# Nanobody side chains at the surface of a glutamine amidotransferase

The target is a glutamine amidotransferase from the Terrabacteria group, possibly a single domain of it.

Target sequence: MPSNRDHLEALREADAIVREEVDKAGLTIWQYFAVVPDFRTTGVREGKHAYDWPCIIRCINTVDVMSAEVPELDWALLKRMTARVTAEVPDICRVCYDLAPKPVGTVEWE

Starting nanobody binder, numbered sequentially along the chain: QVQLVESGGGLVQAGGSLRLSCAASGSTDYAYQWGWYRQAPGKQRELVAAINRQGKTGYADSVKGRFTLSRDNAKNTVYLQMNSLKPEDTAVYYCNVEGLYDYWGQGTQVTVSS

All structures and outcomes here are computed predictions, and none has been tested in the laboratory.

## The target's helical face and the binder's CDR3

The first variant, Arg53Ile/Gly58Asp, ranks lower than the starting design, which remains the parent sequence. The binder's Arg53, in CDR2, forms a salt bridge with target Asp15 and lies against target Arg19 despite their like charges. Binder Gly58 only grazes target Trp30 and Val65. The variant cannot be placed reliably on the target. Losing the salt bridge is a plausible cause, but the new aspartate could also contribute.

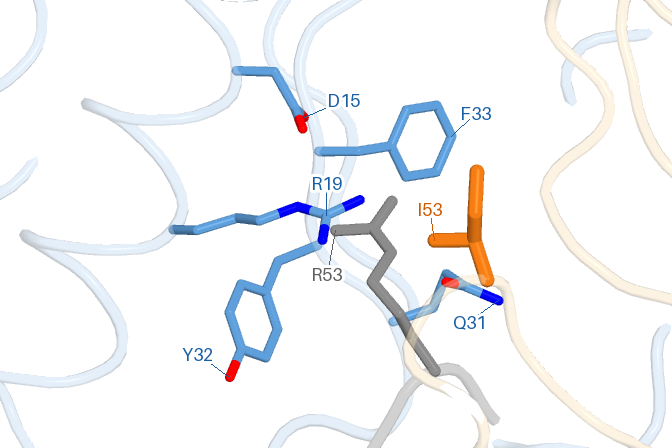
Arg53Ile near target Asp15, Arg19 and Tyr32, with the old side chain in gray, the new one in orange and target residues in blue. Dashes in these pictures mark polar contacts in a single prediction; only those that persist from model to model count as bonds in the text.

Tyr59Leu/Tyr101His outperforms the parent in silico, and both swaps are carried forward. In CDR2, Tyr59 skims target Val65, and leucine skims both Asp64 and Val65. In CDR3, Tyr101 rests against target Val107, whereas histidine makes only faint contact with Glu108. These light contacts do not explain the gain, and neither swap can be credited separately.

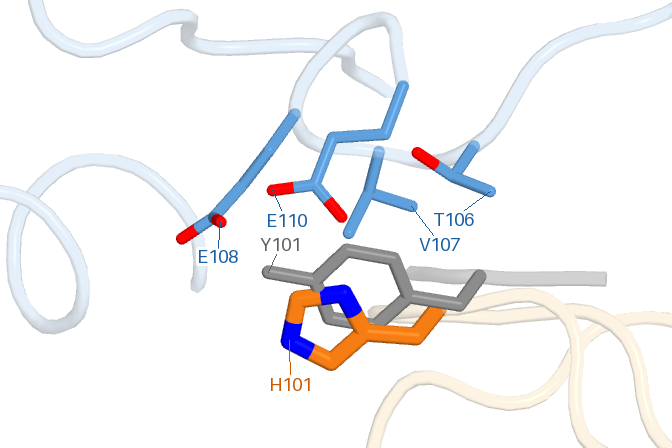
Tyr101His beside target Val107, Glu108 and Glu110.

With Tyr30His, in CDR1, the modelled interaction gets weaker. The tyrosine hydrogen-bonds to the backbone of target Leu8 and leans on Leu11 and Arg12. Histidine keeps only the Arg12 contact, although the binder's Leu100 now meets Leu11. A shorter, more polar ring probably covers this partly hydrophobic helix surface less well.

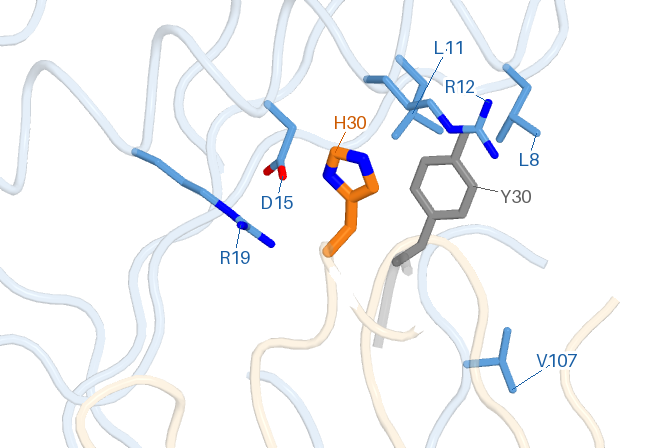
Tyr30His facing target Leu8, Leu11 and Arg12.

Gly99Tyr/Leu100Ala comes out behind in the prediction. At position 99 of CDR3, tyrosine merely brushes target Val107, as glycine does. Leu100 lies loosely among target Leu8, Leu11, Val107 and Glu108, and alanine retains only a slight touch on Glu108. The pair seems to add bulk where it finds no partner while removing it near the target's leucines.

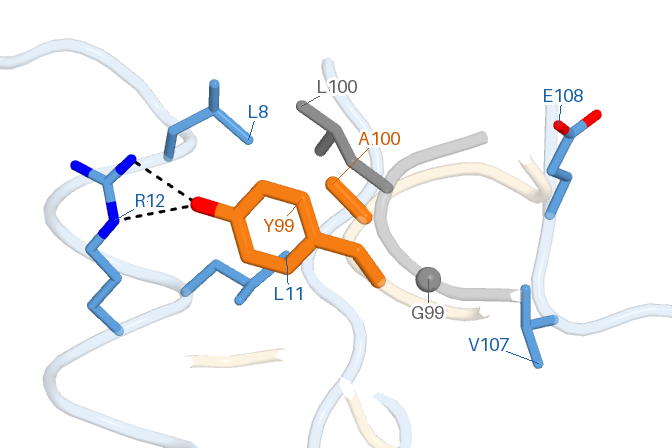
Gly99Tyr/Leu100Ala near target Leu8, Leu11, Val107 and Glu108.

Arg53Lys/Leu100Ser ranks far lower than the parent. Besides its contacts with target Asp15 and Arg19, Arg53 here hydrogen-bonds to the backbone of target Tyr32. The variant has no dependable binding pose. Lysine keeps the charge but lacks the broad guanidinium group that can serve several partners at once, while serine removes a hydrophobic side chain near the helix. Either change could be responsible.

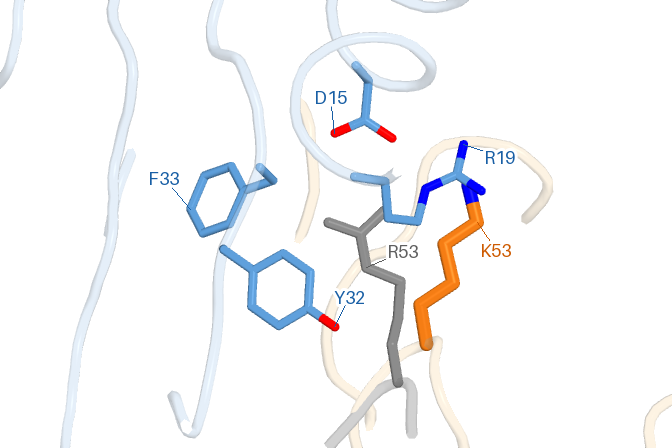
Arg53Lys among target Asp15, Arg19, Tyr32 and Phe33.

## CDR1, CDR2 and the target's strand from Trp30 to Phe33

Tyr30Val/Tyr32His, both in CDR1, comes out ahead in the prediction and becomes the parent sequence. Val30 gives up the hydrogen bond to target Leu8 but sits against Leu11, Arg12 and Asp15. His32 keeps the tyrosine's contact with target Phe33 and adds a hydrogen bond to Gln31, while the binder's Gln33 trades its own bond to Gln31 for simple packing. Binder Asp29 also gains a salt bridge with target Arg12. The smaller side chains may together let the loop settle more snugly.

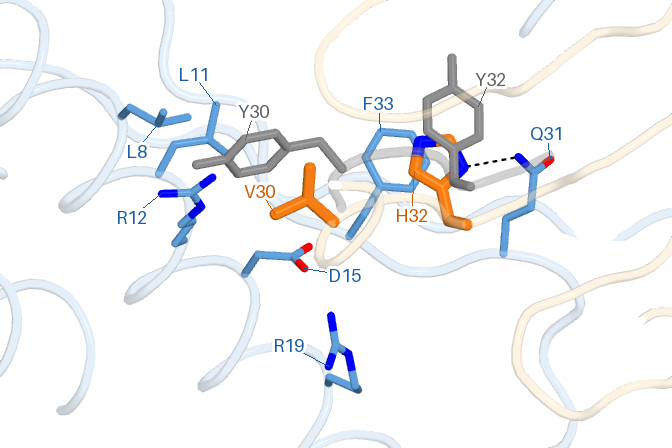
Tyr30Val/Tyr32His with target Leu11, Arg12, Asp15, Gln31 and Phe33.

For His32Tyr/Gln54Tyr, the modelled interaction gets much weaker. The first swap removes the histidine that bonds to target Gln31. The second removes a CDR2 glutamine that both hydrogen-bonds to and lies against target Tyr32. No trustworthy pose emerges, so the new rings' contacts are unknown. They may be too large for these polar positions, though the blame cannot be divided.

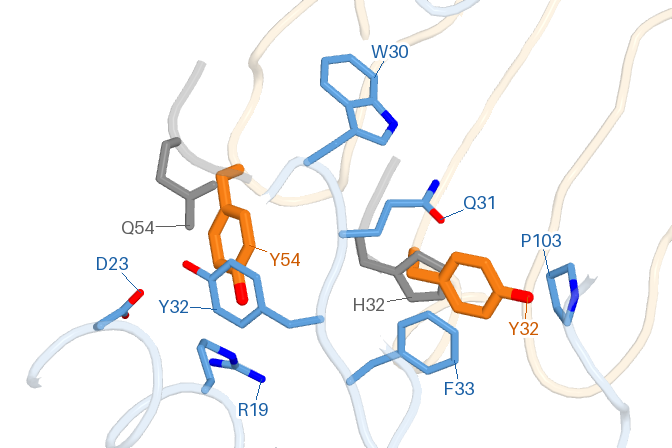
His32Tyr/Gln54Tyr around target Trp30, Gln31, Tyr32 and Phe33.

Gly58Tyr/Asp102Lys ranks about level with the parent and is not kept. Tyr58 settles against target Trp30 and Asp64, and neighbouring CDR2 residues pick up contacts too. In CDR3, however, Lys102 loses the aspartate's packing with target Val107 and only grazes Glu108, and framework Tyr37 leaves target Val104. Gains and losses may cancel, or neither site may matter much.

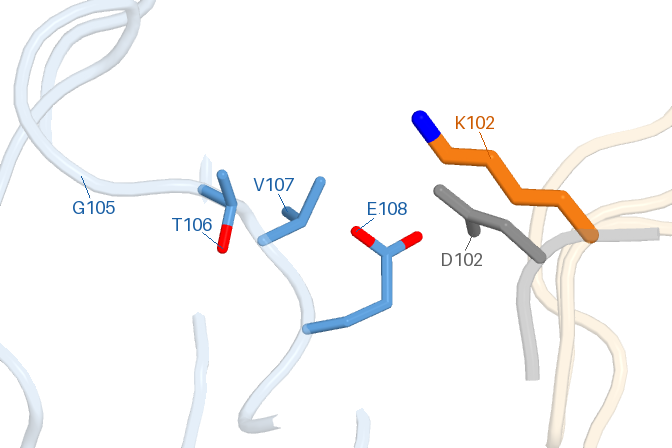
Asp102Lys beside target Thr106, Val107 and Glu108.

Gln33Thr/Asn52Trp underperforms in silico. In the parent, binder Gln33 and Asn52 both hydrogen-bond to target Trp30, the asparagine through the target's backbone. Their replacements bond to target Gln31 instead, and Trp52 also reaches Val65 and Val104. Other contacts shift: binder Glu98 loses its bond to Gln31, and Gln54 switches to the backbone of target Tyr32. The added hydrophobic surface apparently fails to compensate for rearranging this polar network.

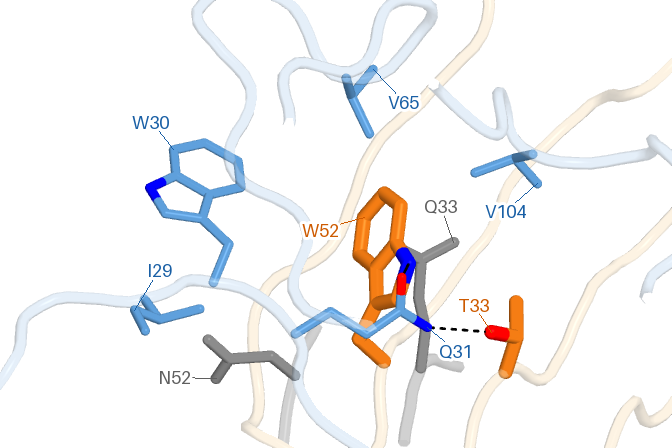
Gln33Thr/Asn52Trp with target Trp30, Gln31, Val65 and Val104.

The single CDR1 swap Asp29Leu falls far behind in the prediction. Asp29 lies against target Arg12 and forms a salt bridge with it, and there is also a backbone hydrogen bond with target Arg19. With leucine, the binder's placement becomes uncertain. Leucine is similar in size and branching but uncharged, which suggests that the carboxylate is what matters.

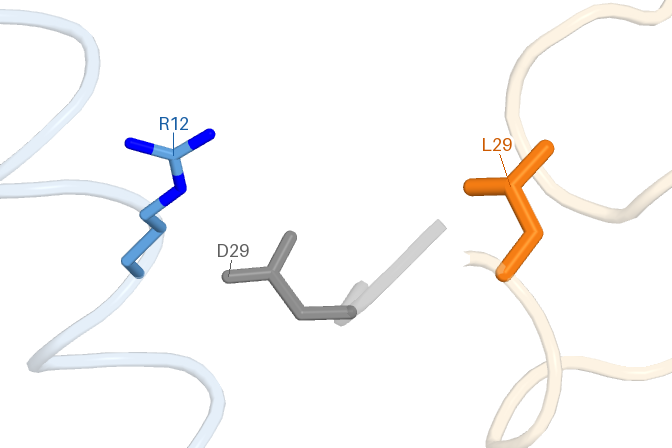
Asp29Leu near target Arg12, with the variant laid onto the parent's pose.

Ile51Tyr/Lys56Arg, both in CDR2, ranks lower. Ile51 is in marginal contact with target Trp30, and tyrosine finds no consistent partner. Arg56 lies more firmly against Trp30 than the lysine does, but binder His101 loses a hydrogen bond to target Glu110. These changes give no clear explanation for the decline.

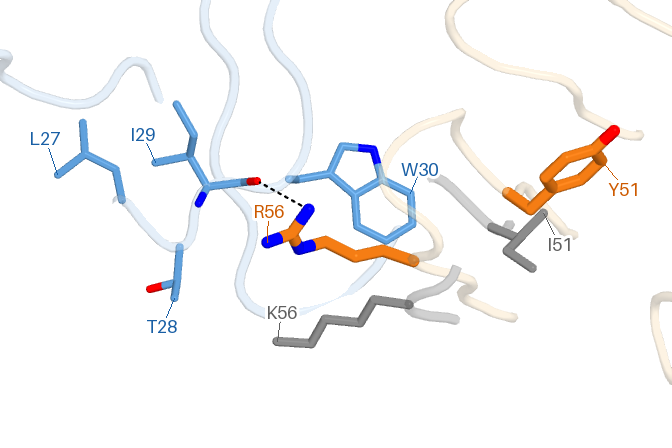
Ile51Tyr/Lys56Arg near target Thr28, Ile29 and Trp30.

## The target's helix from His7 to Arg19 and the adjoining strand

With Leu100Tyr, the modelled interaction gets stronger, and this variant becomes the parent sequence. Leu100 by now rests against target Leu8 and Leu11. Tyrosine preserves those contacts and extends to target His7, lying against it and forming a hydrogen bond. Its ring suits the leucines and its hydroxyl offers a polar tip, which probably outweighs the loss of binder Val30's contact with Asp15 and of binder His101's bond to Glu110.

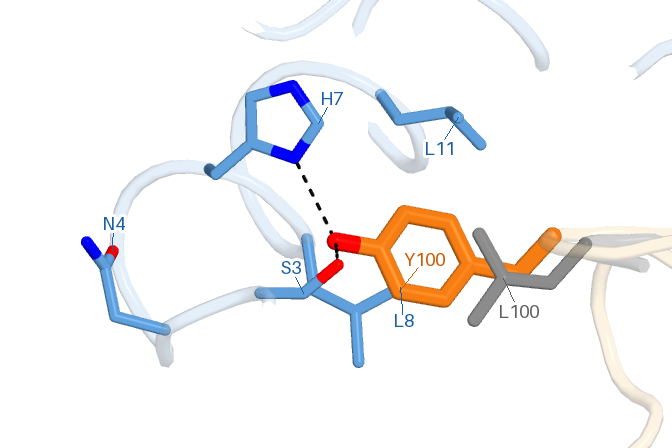
Leu100Tyr against target His7, Leu8 and Leu11.

His32Trp comes out behind in the prediction. Tryptophan spreads across target Gln31, Phe33, Val35 and Val107 but lacks the histidine's hydrogen bond to Gln31. Binder Gln33 regains a bond to that residue and Tyr100 finds extra partners, yet Glu98 loses its bond to Gln31 and Val30 leaves target Arg12. The larger ring seems to disturb its neighbours, so broader contact does not mean a better fit.

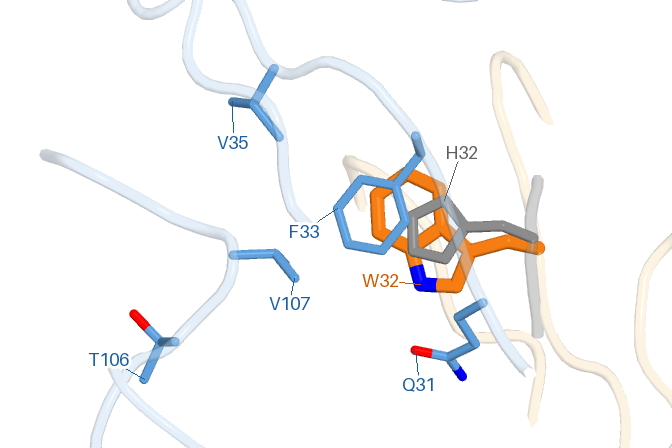
His32Trp with target Gln31, Phe33, Val35 and Val107.

Ile51Tyr, this time alone, underperforms the parent in silico. Both side chains make only glancing contact with target Trp30, so the interface does not account for the result. This position usually points into a nanobody's core, and a bulky ring there might unsettle CDR2, an inference that also fits the earlier paired swap.

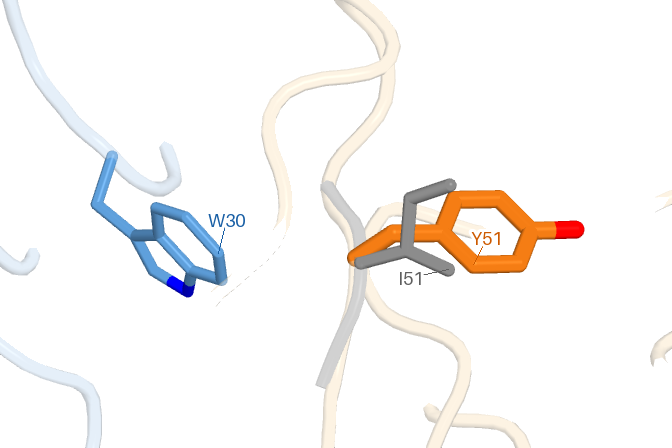
Ile51Tyr near target Trp30.

Arg53Ile on its own ranks far lower. Isoleucine still lies against target Arg19, but the salt bridge with Asp15 and the hydrogen bond to the backbone of target Tyr32 are gone. Removing the like-charge pairing with Arg19 evidently does not repay that loss. This variant isolates position 53 and suggests that the arginine's polar head is central to the predicted binding.

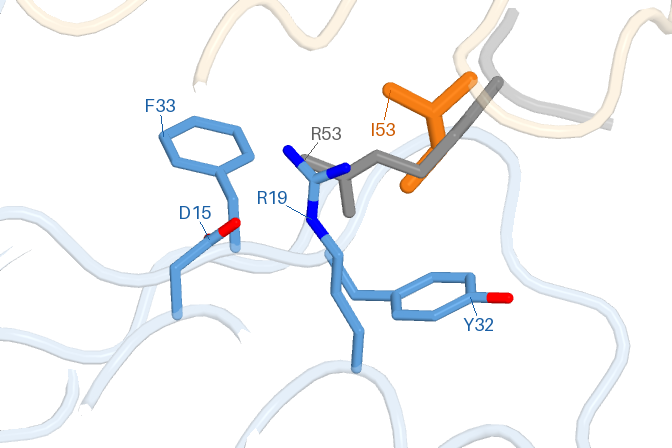
Arg53Ile among target Asp15, Arg19, Tyr32 and Phe33.

Asp29Lys makes the modelled interaction much weaker. The aspartate's salt bridge with target Arg12 disappears, lysine makes no lasting contact, and binder Tyr100 loses its hydrogen bond to target His7. Repulsion from Arg12 may contribute, but neutral leucine also fares very poorly here, so the missing negative charge is the simpler explanation.

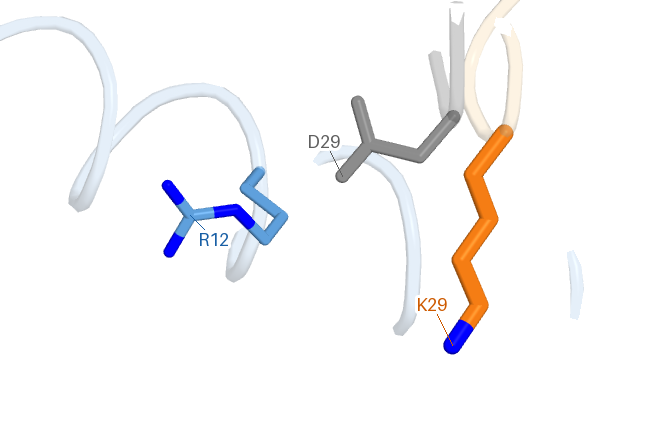
Asp29Lys facing target Arg12.

## Around the target's Trp30, Arg19 and Arg12

Lys56Met/Gly58Leu leaves the ranking essentially unchanged, and the parent is retained. Methionine lies against target Trp30 much as lysine does, suggesting that this contact relies on the hydrocarbon chain more than the charge. Leu58 adds packing with target Trp30 and Thr62, and binder Asp29 recovers its backbone bond with Arg19. As with tyrosine earlier, filling the space at position 58 brings no net benefit in this pairing.

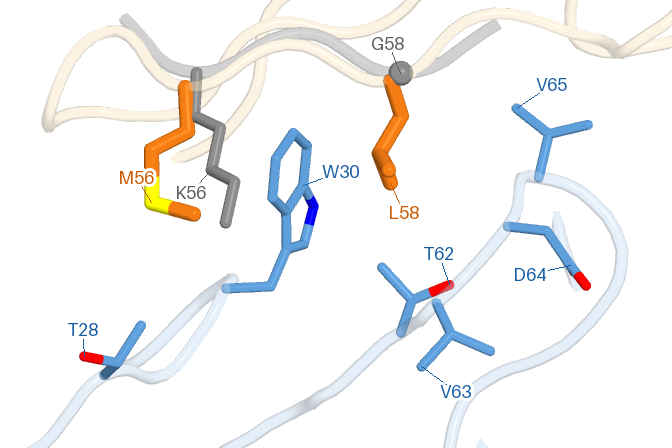
Lys56Met/Gly58Leu near target Trp30, Thr62 and Val65.

Arg53Glu/Leu59Arg underperforms by a wide margin in silico. Glu53 forms a salt bridge with target Arg19 but gives up the arginine's links to Asp15 and target Tyr32, while Arg59 only skims target Val65. CDR3 gains some contact with target Val107 and Glu108, but binder Asp29 and Val30 lose their packing with Arg12, and Tyr100 loses its bond to His7. Although position 59 also changes, the result fits the view that Asp15 is the more valuable partner for position 53.

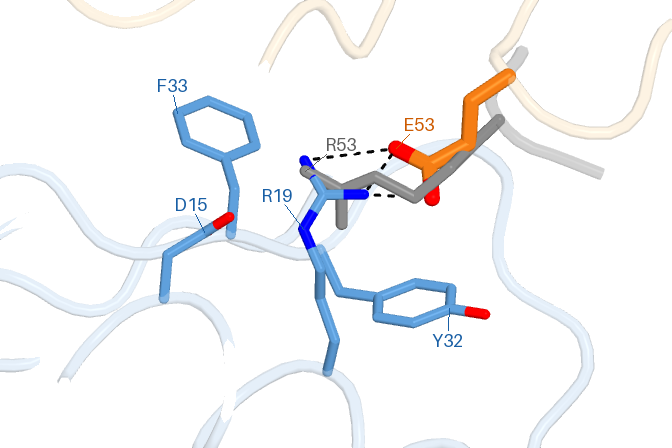
Arg53Glu with target Asp15, Arg19 and Tyr32.

Ser27Glu, in CDR1, comes out about even in the prediction and is not adopted. Serine hydrogen-bonds to target Arg12, whereas glutamate rests against Leu8 and forms no salt bridge. An acid near an arginine does not necessarily pair with it, and this position appears to tolerate either arrangement.

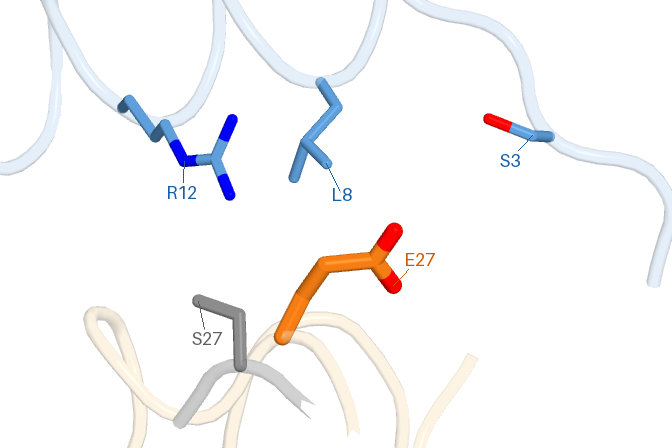
Ser27Glu near target Ser3, Leu8 and Arg12.

## The interface as a whole

The best design carries Tyr30Val/Tyr32His/Tyr59Leu/Leu100Tyr/Tyr101His. It ranks far higher than the starting design, although its predicted interface is only moderately confident.

Final binder sequence: QVQLVESGGGLVQAGGSLRLSCAASGSTDVAHQWGWYRQAPGKQRELVAAINRQGKTGLADSVKGRFTLSRDNAKNTVYLQMNSLKPEDTAVYYCNVEGYHDYWGQGTQVTVSS

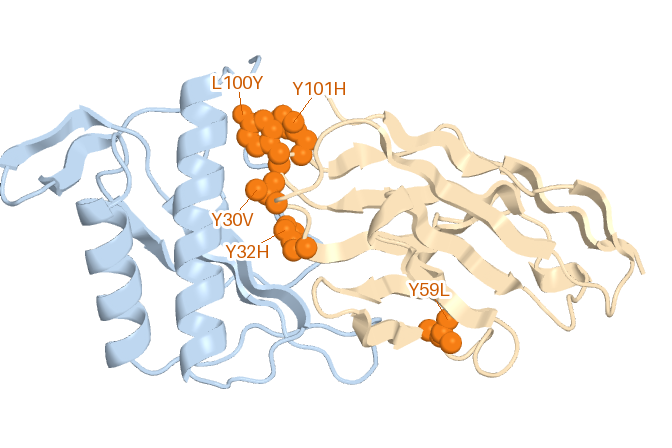
The final complex, with the target in pale blue, the binder in pale orange and the side chains that differ from the start as orange spheres.

The predictions favor two charged anchors on the target's helix: an aspartate at binder position 29 for Arg12, and an arginine at 53 that links Asp15 to the backbone of target Tyr32. On the helix's hydrophobic patch, they favor tyrosine at binder position 100, covering Leu8 and Leu11 while bonding to His7. Valine at 30, against Leu11 and Arg12, is supported only in combination with histidine at 32.

Along the target's strand, the predictions favor modestly sized hydrogen-bonding side chains. Binder His32 and Glu98 engage Gln31, Gln33 and Asn52 engage Trp30, and Gln54 engages target Tyr32. In the final model, binder Gln33 and Glu98 also reach target Lys102, and His101 bonds to Glu108. Much of this network is tested only in paired swaps or not at all, so the value of each member is uncertain. Binder positions 27, 56, 58 and 102 look more permissive.

The changes to avoid, according to the predictions, are replacing either charged anchor, putting histidine at binder position 30, and placing a large aromatic ring at 32 or 51. Paired swaps also caution against large rings at 52 and 54 and against shrinking position 100. Extra bulk is favored where it extends existing contacts and leaves the main polar pairings intact.